Side-chain replacements in a nanobody against a bacterial peroxiredoxin

A surface that sets an exposed tyrosine and a stretch of open loop backbone among charged side chains poses a mixed chemical problem. A binder has to cover the nonpolar parts while compensating any polar group that it takes out of water. The surface here belongs to a bacterial peroxiredoxin, and the binder is a nanobody. All structures are predictions, and every outcome is computed from the modelled interface rather than measured.

The target sequence is: MNNKLGILVSSDRHIDHLIGITKAAYRAGKKVTIFLTNRAVLLTKNKKFTELEGLCHISLCSLCMESFKVDKPVPIVNEKDFGTQMRNVVIMKECDRYIVL

The starting nanobody is: QLQLQESGPGLVKPSETLSLTCTVSGGSVRRSGQNWGWIRQPPGKGLEWIGHILKGEPPFYNPSLENRVTISVDTSKNQFSLKLSSVTAADTAVYYCARLTFDDQGELNPDYRGQGTLVTVSS

This is the structural model for those sequences.
């Protein structure tokens, strides 16, 4: 299948690019899976973060949440999708395309 | 509690348009980030995705039905609808409206679904 896009986000500086790429992929019929690690977990507190709702699946690094003092609950991300770096490895292996922001 | 209910004629003549409405209660079709859609199950077959719509985005339709399908939203009535034109006997099925969410494999699946309504295409 050439329709799965994985996006690793490690910075809190690119919310507009993340949204733009995700919307474009959604409109192209791509299945989008985002993993938030490092400073990117701060994006869950950005007011624009909710623009991703309904476009993709989002998971994040639990340890990074603790390190950057991001409290639960966060929008969009389900408790079962608070994971580890292993989640990113799975995304890399499962997706047809994989990009880093 | 979010609830979805299908309504519309149960019998449609060949070549005419199948028209169904889904009434949403305990939630709002105006809320952003919600995928509202239609699925169907022909007799003796599995579920088939028809299409879905997300606020602010163009609708998506099953490519095998794309030229015949329209999904629209009526925010004043808290409803969304399906129109399927030029129907044939192959369009006989149980039709369900649903809210769809992405799972961890990136697939859209119903997390709330109506009871379903049988639509028969017959002379």
């Amino acid at each position: 299948m050439n329709n799965k896009l994985g996006i690793l986000v490690s910075s809190d500086r690119h919310i507009d690019h993340l949204i733009g790429i995700t919307k474009a992929a959604y409109r192209a019929g791509k299945k989008v899976t985002i993993f938030l690690t490092n400073r990117a977990v701060l994006l869950t507190k950005n007011k624009k973060f909710t623009e991703l709702e309904g476009l993709c699946h989002i998971s994040l690094c639990s340890l990074c949440m603790e390190s950057f003092k991001v409290d639960k609950p966060v929008p969009i991300v389900n408790e079962k999708d608070f994971g580890t770096q292993m989640r990113n490895v799975v995304i890399m292996k499962e997706c047809d395309r994989y990009i880093v922001l | 509690q979010l609830q979805l209910q299908e309504s519309g004629p149960g019998l449609v003549k060949p070549s005419e348009t199948l028209s169904l409405t889904c009434t949403v209660s305990g939630g709002s079709v105006r809320r952003s980030g919600q995928n509202w859609g239609w699925i169907r199950q022909p007799p003796g077959k599995g579920l088939e995705w028809i299409g879905h719509i997300l606020k602010g985005e163009p609708p998506f339709y099953n490519p095998s039905l794309e030229n015949r399908v329209t999904i629209s939203v009526d925010t004043s009535k808290n409803q969304f609808s399906l129109k399927l034109s030029s129907v044939t006997a192959a369009d006989t099925a149980v039709y369900y409206c649903a809210r769809l969410t992405f799972d961890d494999q990136g697939e859209l699946n119903p997390d709330y679904r109506g009871q379903g309504t049988l639509v028969t295409v017959s002379s």

Numbering runs sequentially along each chain and follows no antibody scheme. Each variant makes one replacement in the incumbent, the best design so far, and is compared with it.

The first variant has proline in place of Phe102, a CDR3 residue whose ring lies against the target's Tyr26, Gly54, Leu55, Cys56 and His57. It scores far below the starting design, and no reliable bound arrangement emerges. Proline offers much less nonpolar surface and restricts the backbone, and either effect could be responsible.

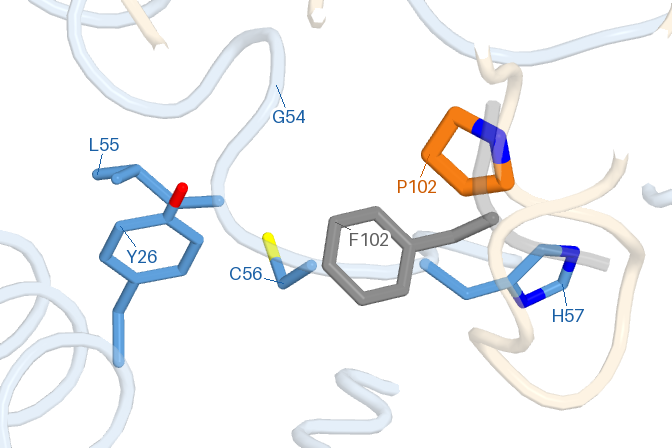
Proline in place of Phe102 is laid onto the earlier design's pose, with the old side chain gray, the new one orange, and target Tyr26 and Gly54 through His57 blue. Only one of the repeated predictions is pictured each time, with dashes for its possible hydrogen bonds; the text follows the consensus of the predictions, so the two can differ.

In CDR2, threonine goes in place of Leu54, which rests on the target's Tyr26, Gly54 and Leu55. The modelled interaction gets much weaker, and the nanobody's placement becomes uncertain. Threonine is shorter and partly polar, so it probably cannot cover this patch as leucine does.

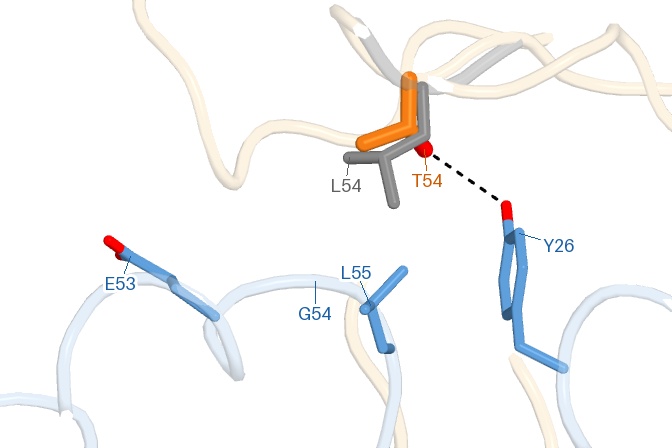
Threonine in place of binder Leu54 is shown with target Tyr26, Glu53, Gly54 and Leu55.

Serine in place of Asn35 changes a CDR1 residue that hydrogen bonds to the target's Tyr26 and to the backbone of its Gly54. This is a far poorer predicted binder, with no well-defined complex. Serine can form hydrogen bonds too, but it is likely too small to span both partners or fill the space between them.

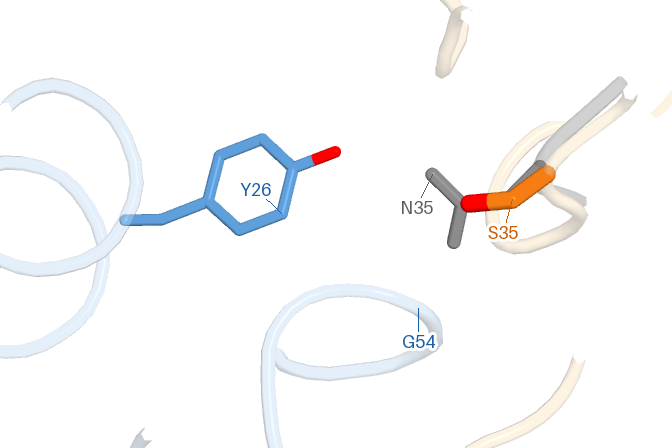
Serine in place of Asn35 appears beside target Tyr26 and Gly54.

Valine in place of Leu54 returns to the CDR2 contact with target Tyr26, Gly54 and Leu55. The variant is far inferior by the score and cannot be placed with confidence. Valine is wholly nonpolar, so polarity alone does not account for the threonine result. Both residues are short and branch next to the backbone, which suggests that leucine's reach and shape are what count.

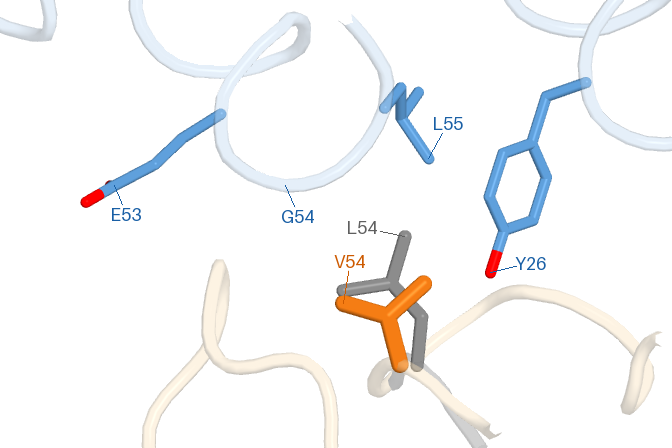
Valine in place of binder Leu54 is drawn with target Tyr26, Glu53, Gly54 and Leu55.

In CDR3, glutamine goes in place of Asp104, which only grazes the target's His57 and Asp81. The modelled interaction gets stronger, and this variant becomes the incumbent. Gln104 now lies against His57. Its extra length probably closes a gap, and removing a negative charge near the target's Asp81 may contribute as well.

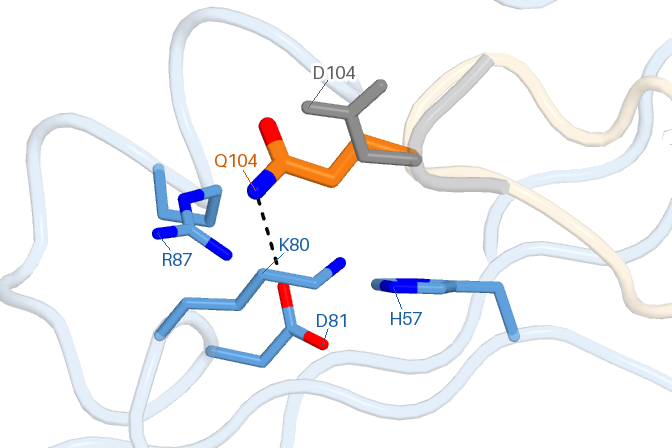
Glutamine in place of Asp104 is shown among target His57, Lys80, Asp81 and Arg87.

With Gln104 carried forward, proline is tried again in place of Phe102, the ring that covers target Tyr26 and Gly54 through His57. It scores far below the incumbent, once more without a dependable complex. The closer contact at position 104 apparently cannot make up for what proline takes away.

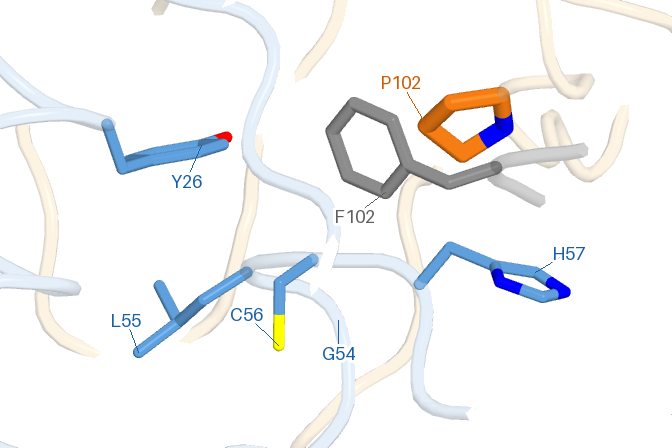
Proline in place of Phe102 is laid onto the earlier design's pose near target Tyr26 and Gly54 through His57.

Tyrosine in place of Pro58 alters a CDR2 residue that has no consistent contact with the target. The replacement is expected to hurt badly, and it leaves the binding geometry unresolved. No lost contact explains this, though proline may hold the loop in a shape that its neighbours need.

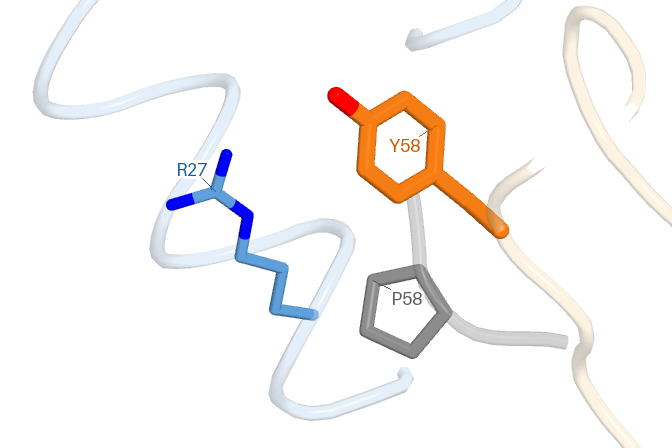
Tyrosine in place of Pro58 is laid onto the earlier design's pose beside target Arg27.

Glutamate in place of Pro58 puts an acid at the same position, where proline makes no steady contact. This too is a far poorer predicted binder with no trustworthy placement, even though the target's Arg27 is nearby as a possible partner. Similar losses with such different side chains point toward a backbone role for proline.

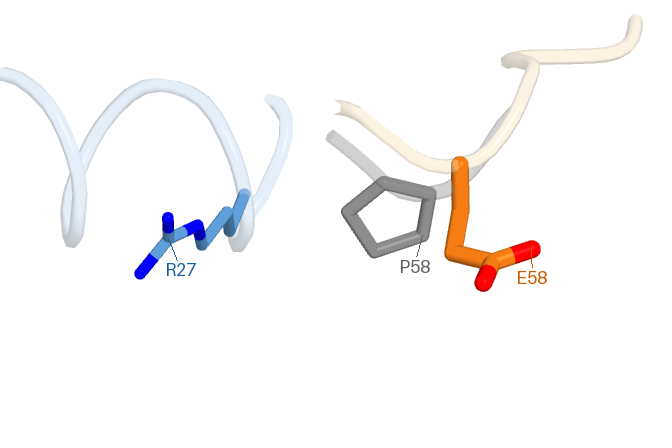
Glutamate in place of Pro58 is shown with target Arg27.

Aspartate goes in place of Gln105, a CDR3 residue whose backbone hydrogen bonds to the target's Lys4. The variant scores about level with the incumbent, so Gln105 stays. Asp105 sits close to the like charge of target Glu94, with little apparent net cost. The original contact uses the main chain, which may be why the side chain matters little.

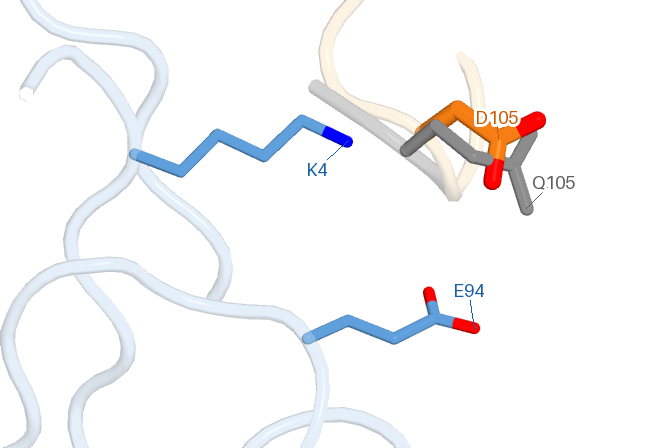
Aspartate in place of Gln105 appears with target Lys4 and Glu94.

Isoleucine in place of Asn35 exchanges the amide that bonds to target Tyr26 and the Gly54 backbone for a hydrocarbon. The modelled interaction gets weaker. Ile35 rests against Gly54 but makes neither hydrogen bond, while elsewhere the binder's Arg31 gains a salt bridge to target Glu53. Isoleucine's bulk may explain why it fares better than serine, yet filling the space seems an incomplete substitute for the polar bonds.

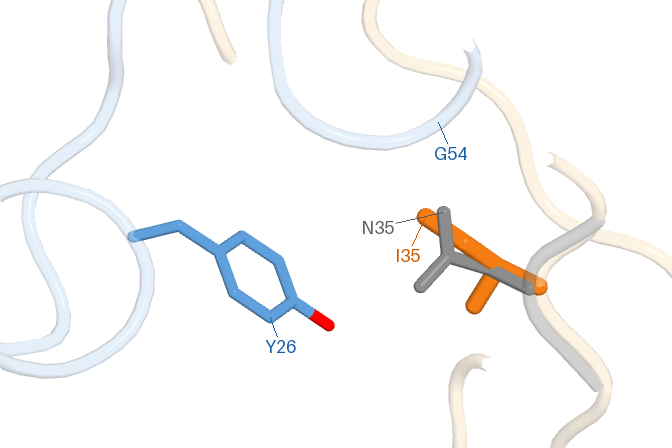
Isoleucine in place of Asn35 is drawn beside target Tyr26 and Gly54.

Also in CDR1, histidine goes in place of Ser32, which just brushes the target's Glu53. Predicted binding is essentially unchanged, and the incumbent keeps its serine. His32 reaches the backbone of target Thr50 with a hydrogen bond. At the rim of an interface, such a bond may be worth little more than the bond to water that it displaces.

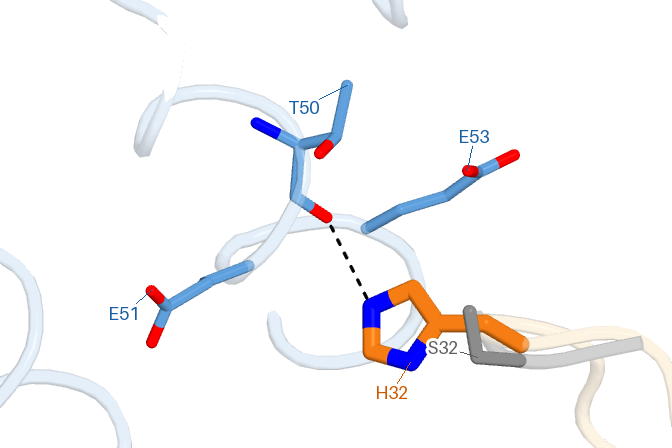
Histidine in place of Ser32 is shown with target Thr50, Glu51 and Glu53.

Alanine in place of Gly56 adds a methyl group at a CDR2 position with no regular target contact. It scores below the incumbent. Alanine makes no regular contact either, so the interface offers no direct explanation. The loop may use a backbone conformation that glycine adopts more easily.

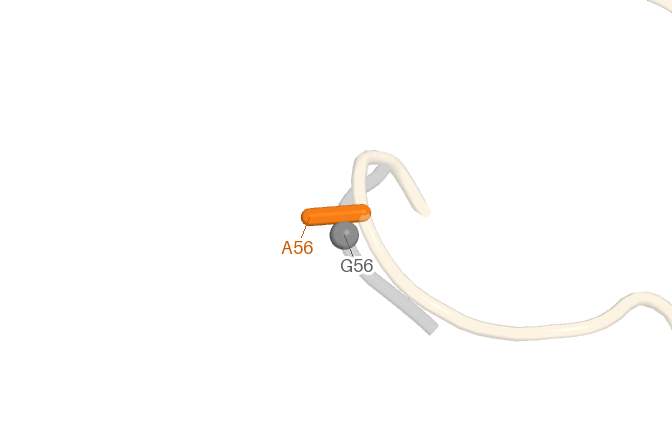
Alanine in place of binder Gly56 is shown with no target residue close enough to draw.

Isoleucine goes in place of Phe102, whose ring touches target Tyr26 and Gly54 through His57. The variant is inferior by the score. Ile102 still covers the loop but misses Tyr26. The binder also loses the hydrogen bond from Gln34 to target Glu53 and the contacts of Glu57 with target Tyr26 and Phe60 with target Gly29, while its Arg31 gains a salt bridge to Glu53. A smaller hydrophobic group seems to preserve the complex but seat it less well.

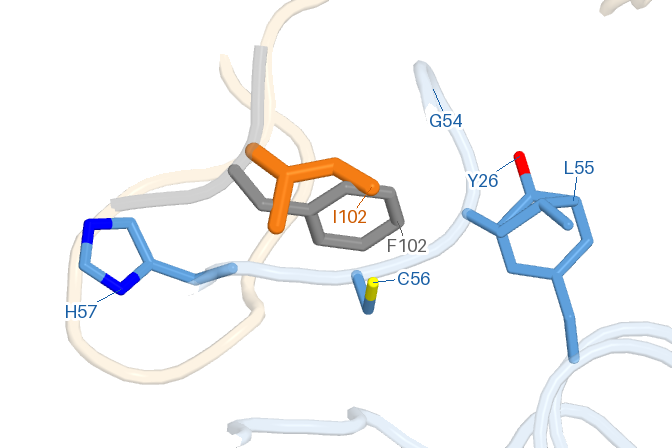
Isoleucine in place of Phe102 appears with target Tyr26 and Gly54 through His57.

Threonine in place of Asn35 revisits the hydrogen bonds to target Tyr26 and the Gly54 backbone. The modelled interaction gets much weaker, and no convincing complex forms. Threonine, like serine, probably offers neither the reach of the amide nor enough bulk for the partial compensation seen with isoleucine.

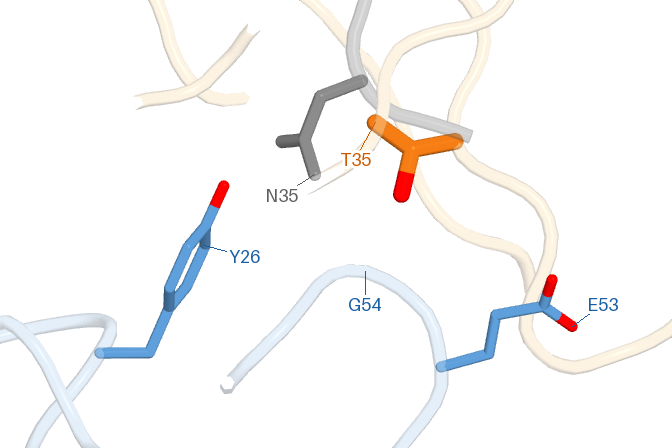
Threonine in place of Asn35 is drawn with target Tyr26, Glu53 and Gly54.

Lysine in place of Phe102 brings a long, flexible side chain to the contact with target Tyr26 and Gly54 through His57. It scores far below the incumbent, and its position on the target is unsettled. Lysine has ample length, so the likely trouble is a charge and a narrow chain where a broad nonpolar group fits.

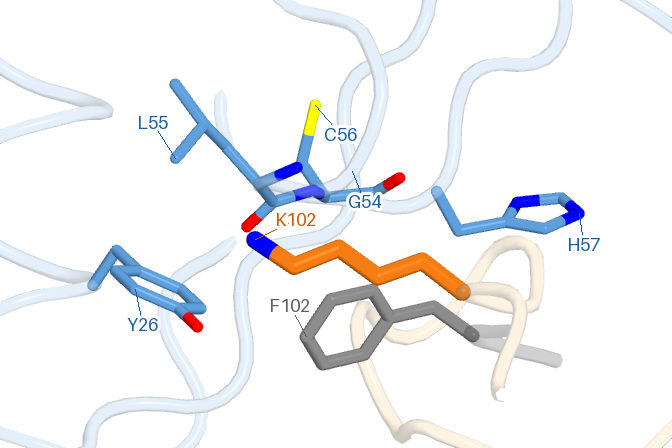
Lysine in place of Phe102 is laid onto the earlier design's pose beside target Tyr26 and Gly54 through His57.

In CDR2, aspartate goes in place of Glu57, which lies along the target's Tyr26, Arg27 and Leu55 and forms a salt bridge with Arg27. The result is a much poorer predicted binder with no reliable docking geometry. Because the charge is unchanged, the missing methylene is the likely cause. Glutamate seems long enough to lie across the nonpolar surface and still reach the arginine.

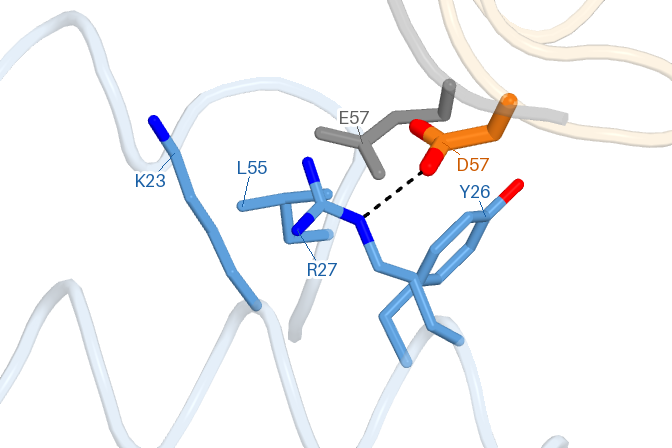
Aspartate in place of binder Glu57 is shown among target Lys23, Tyr26, Arg27 and Leu55.

Tyrosine in place of His52 changes the CDR2 ring that hydrogen bonds to the target's Tyr26. This is expected to hurt severely, and the bound arrangement becomes doubtful. The larger ring carries its polar atom farther out, so it probably both misses the bond and crowds its surroundings.

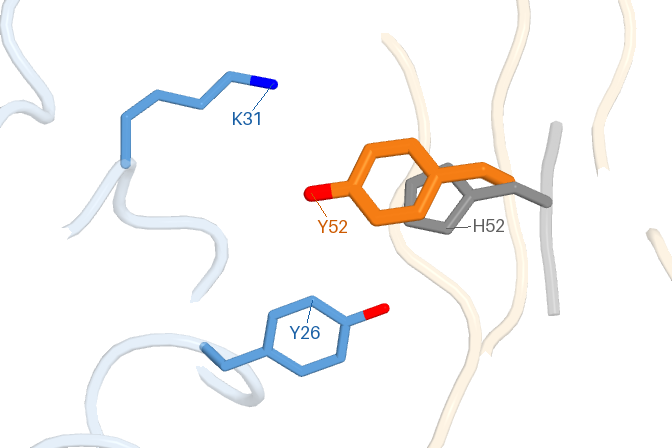
Tyrosine in place of His52 appears with target Tyr26 and Lys31.

In CDR3, alanine goes in place of Gly106, which only skims the target's Lys31 and Thr33. The variant scores above the incumbent and succeeds it, keeping Gln104. Ala106 settles against Lys31, and the backbone of binder Gln104 gains a hydrogen bond to target Arg87. The methyl group probably uses the hydrocarbon part of the lysine and may also steady the loop.

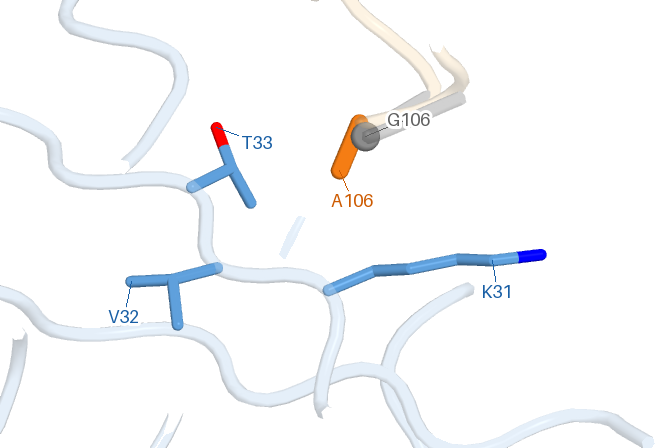
Alanine in place of Gly106 is drawn with target Lys31, Val32 and Thr33.

Leucine goes in place of Phe60, a CDR2 residue whose ring contacts the target's Tyr26, Arg27 and Gly29. This is a better predicted binder and becomes the incumbent. Leu60 touches only Tyr26, and the binder's Phe102 loses its own contact with that tyrosine. The contacts alone therefore do not explain the gain, although the smaller side chain may let its neighbours fit with less strain.

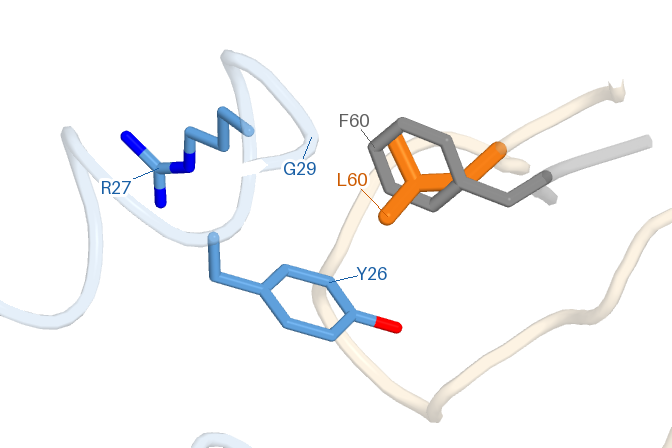
Leucine in place of Phe60 is shown beside target Tyr26, Arg27 and Gly29.

The best design overall combines Leu60, Gln104 and Ala106. It scores far above the starting nanobody, and its interface is predicted with confidence.

Its sequence is: QLQLQESGPGLVKPSETLSLTCTVSGGSVRRSGQNWGWIRQPPGKGLEWIGHILKGEPPLYNPSLENRVTISVDTSKNQFSLKLSSVTAADTAVYYCARLTFDQQAELNPDYRGQGTLVTVSS

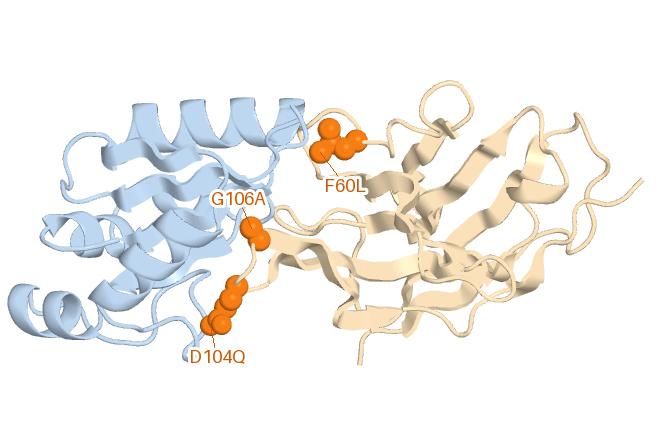
The whole final complex has the target pale blue, the binder pale orange, and the side chains that differ from the start as orange spheres.

The predictions favor a binder that surrounds the target's Tyr26 and covers the adjacent loop from Gly54 to His57. On the nanobody, Asn35 and His52 hydrogen bond to the tyrosine, and Asn35 also bonds to the loop backbone. Leu54 supplies nonpolar reach to both features, leucine is preferred to phenylalanine at position 60, and the broad ring of Phe102 lies over the loop. Binder Glu57 provides an acid long enough to touch target Tyr26 and Leu55 while pairing with Arg27.

Along CDR3, the models favor a neutral amide at position 104, where glutamine in the final design rests on target His57 and hydrogen bonds to Asp81, the Lys80 backbone and, through its own backbone, Arg87. A small methyl group at position 106 suits target Lys31, and binder Glu107, which is never varied, forms salt bridges with target Lys4 and Lys31. Binder positions 32 and 105 each tolerate the one alternative tried.

The predictions argue against shortening the binder's side chains at positions 54 and 57, giving up the amide at 35, enlarging the ring at 52, or trading Phe102 for a smaller or charged residue. They also favor leaving Gly56 and Pro58 alone, probably because these residues shape the loop that presents so much of the interface.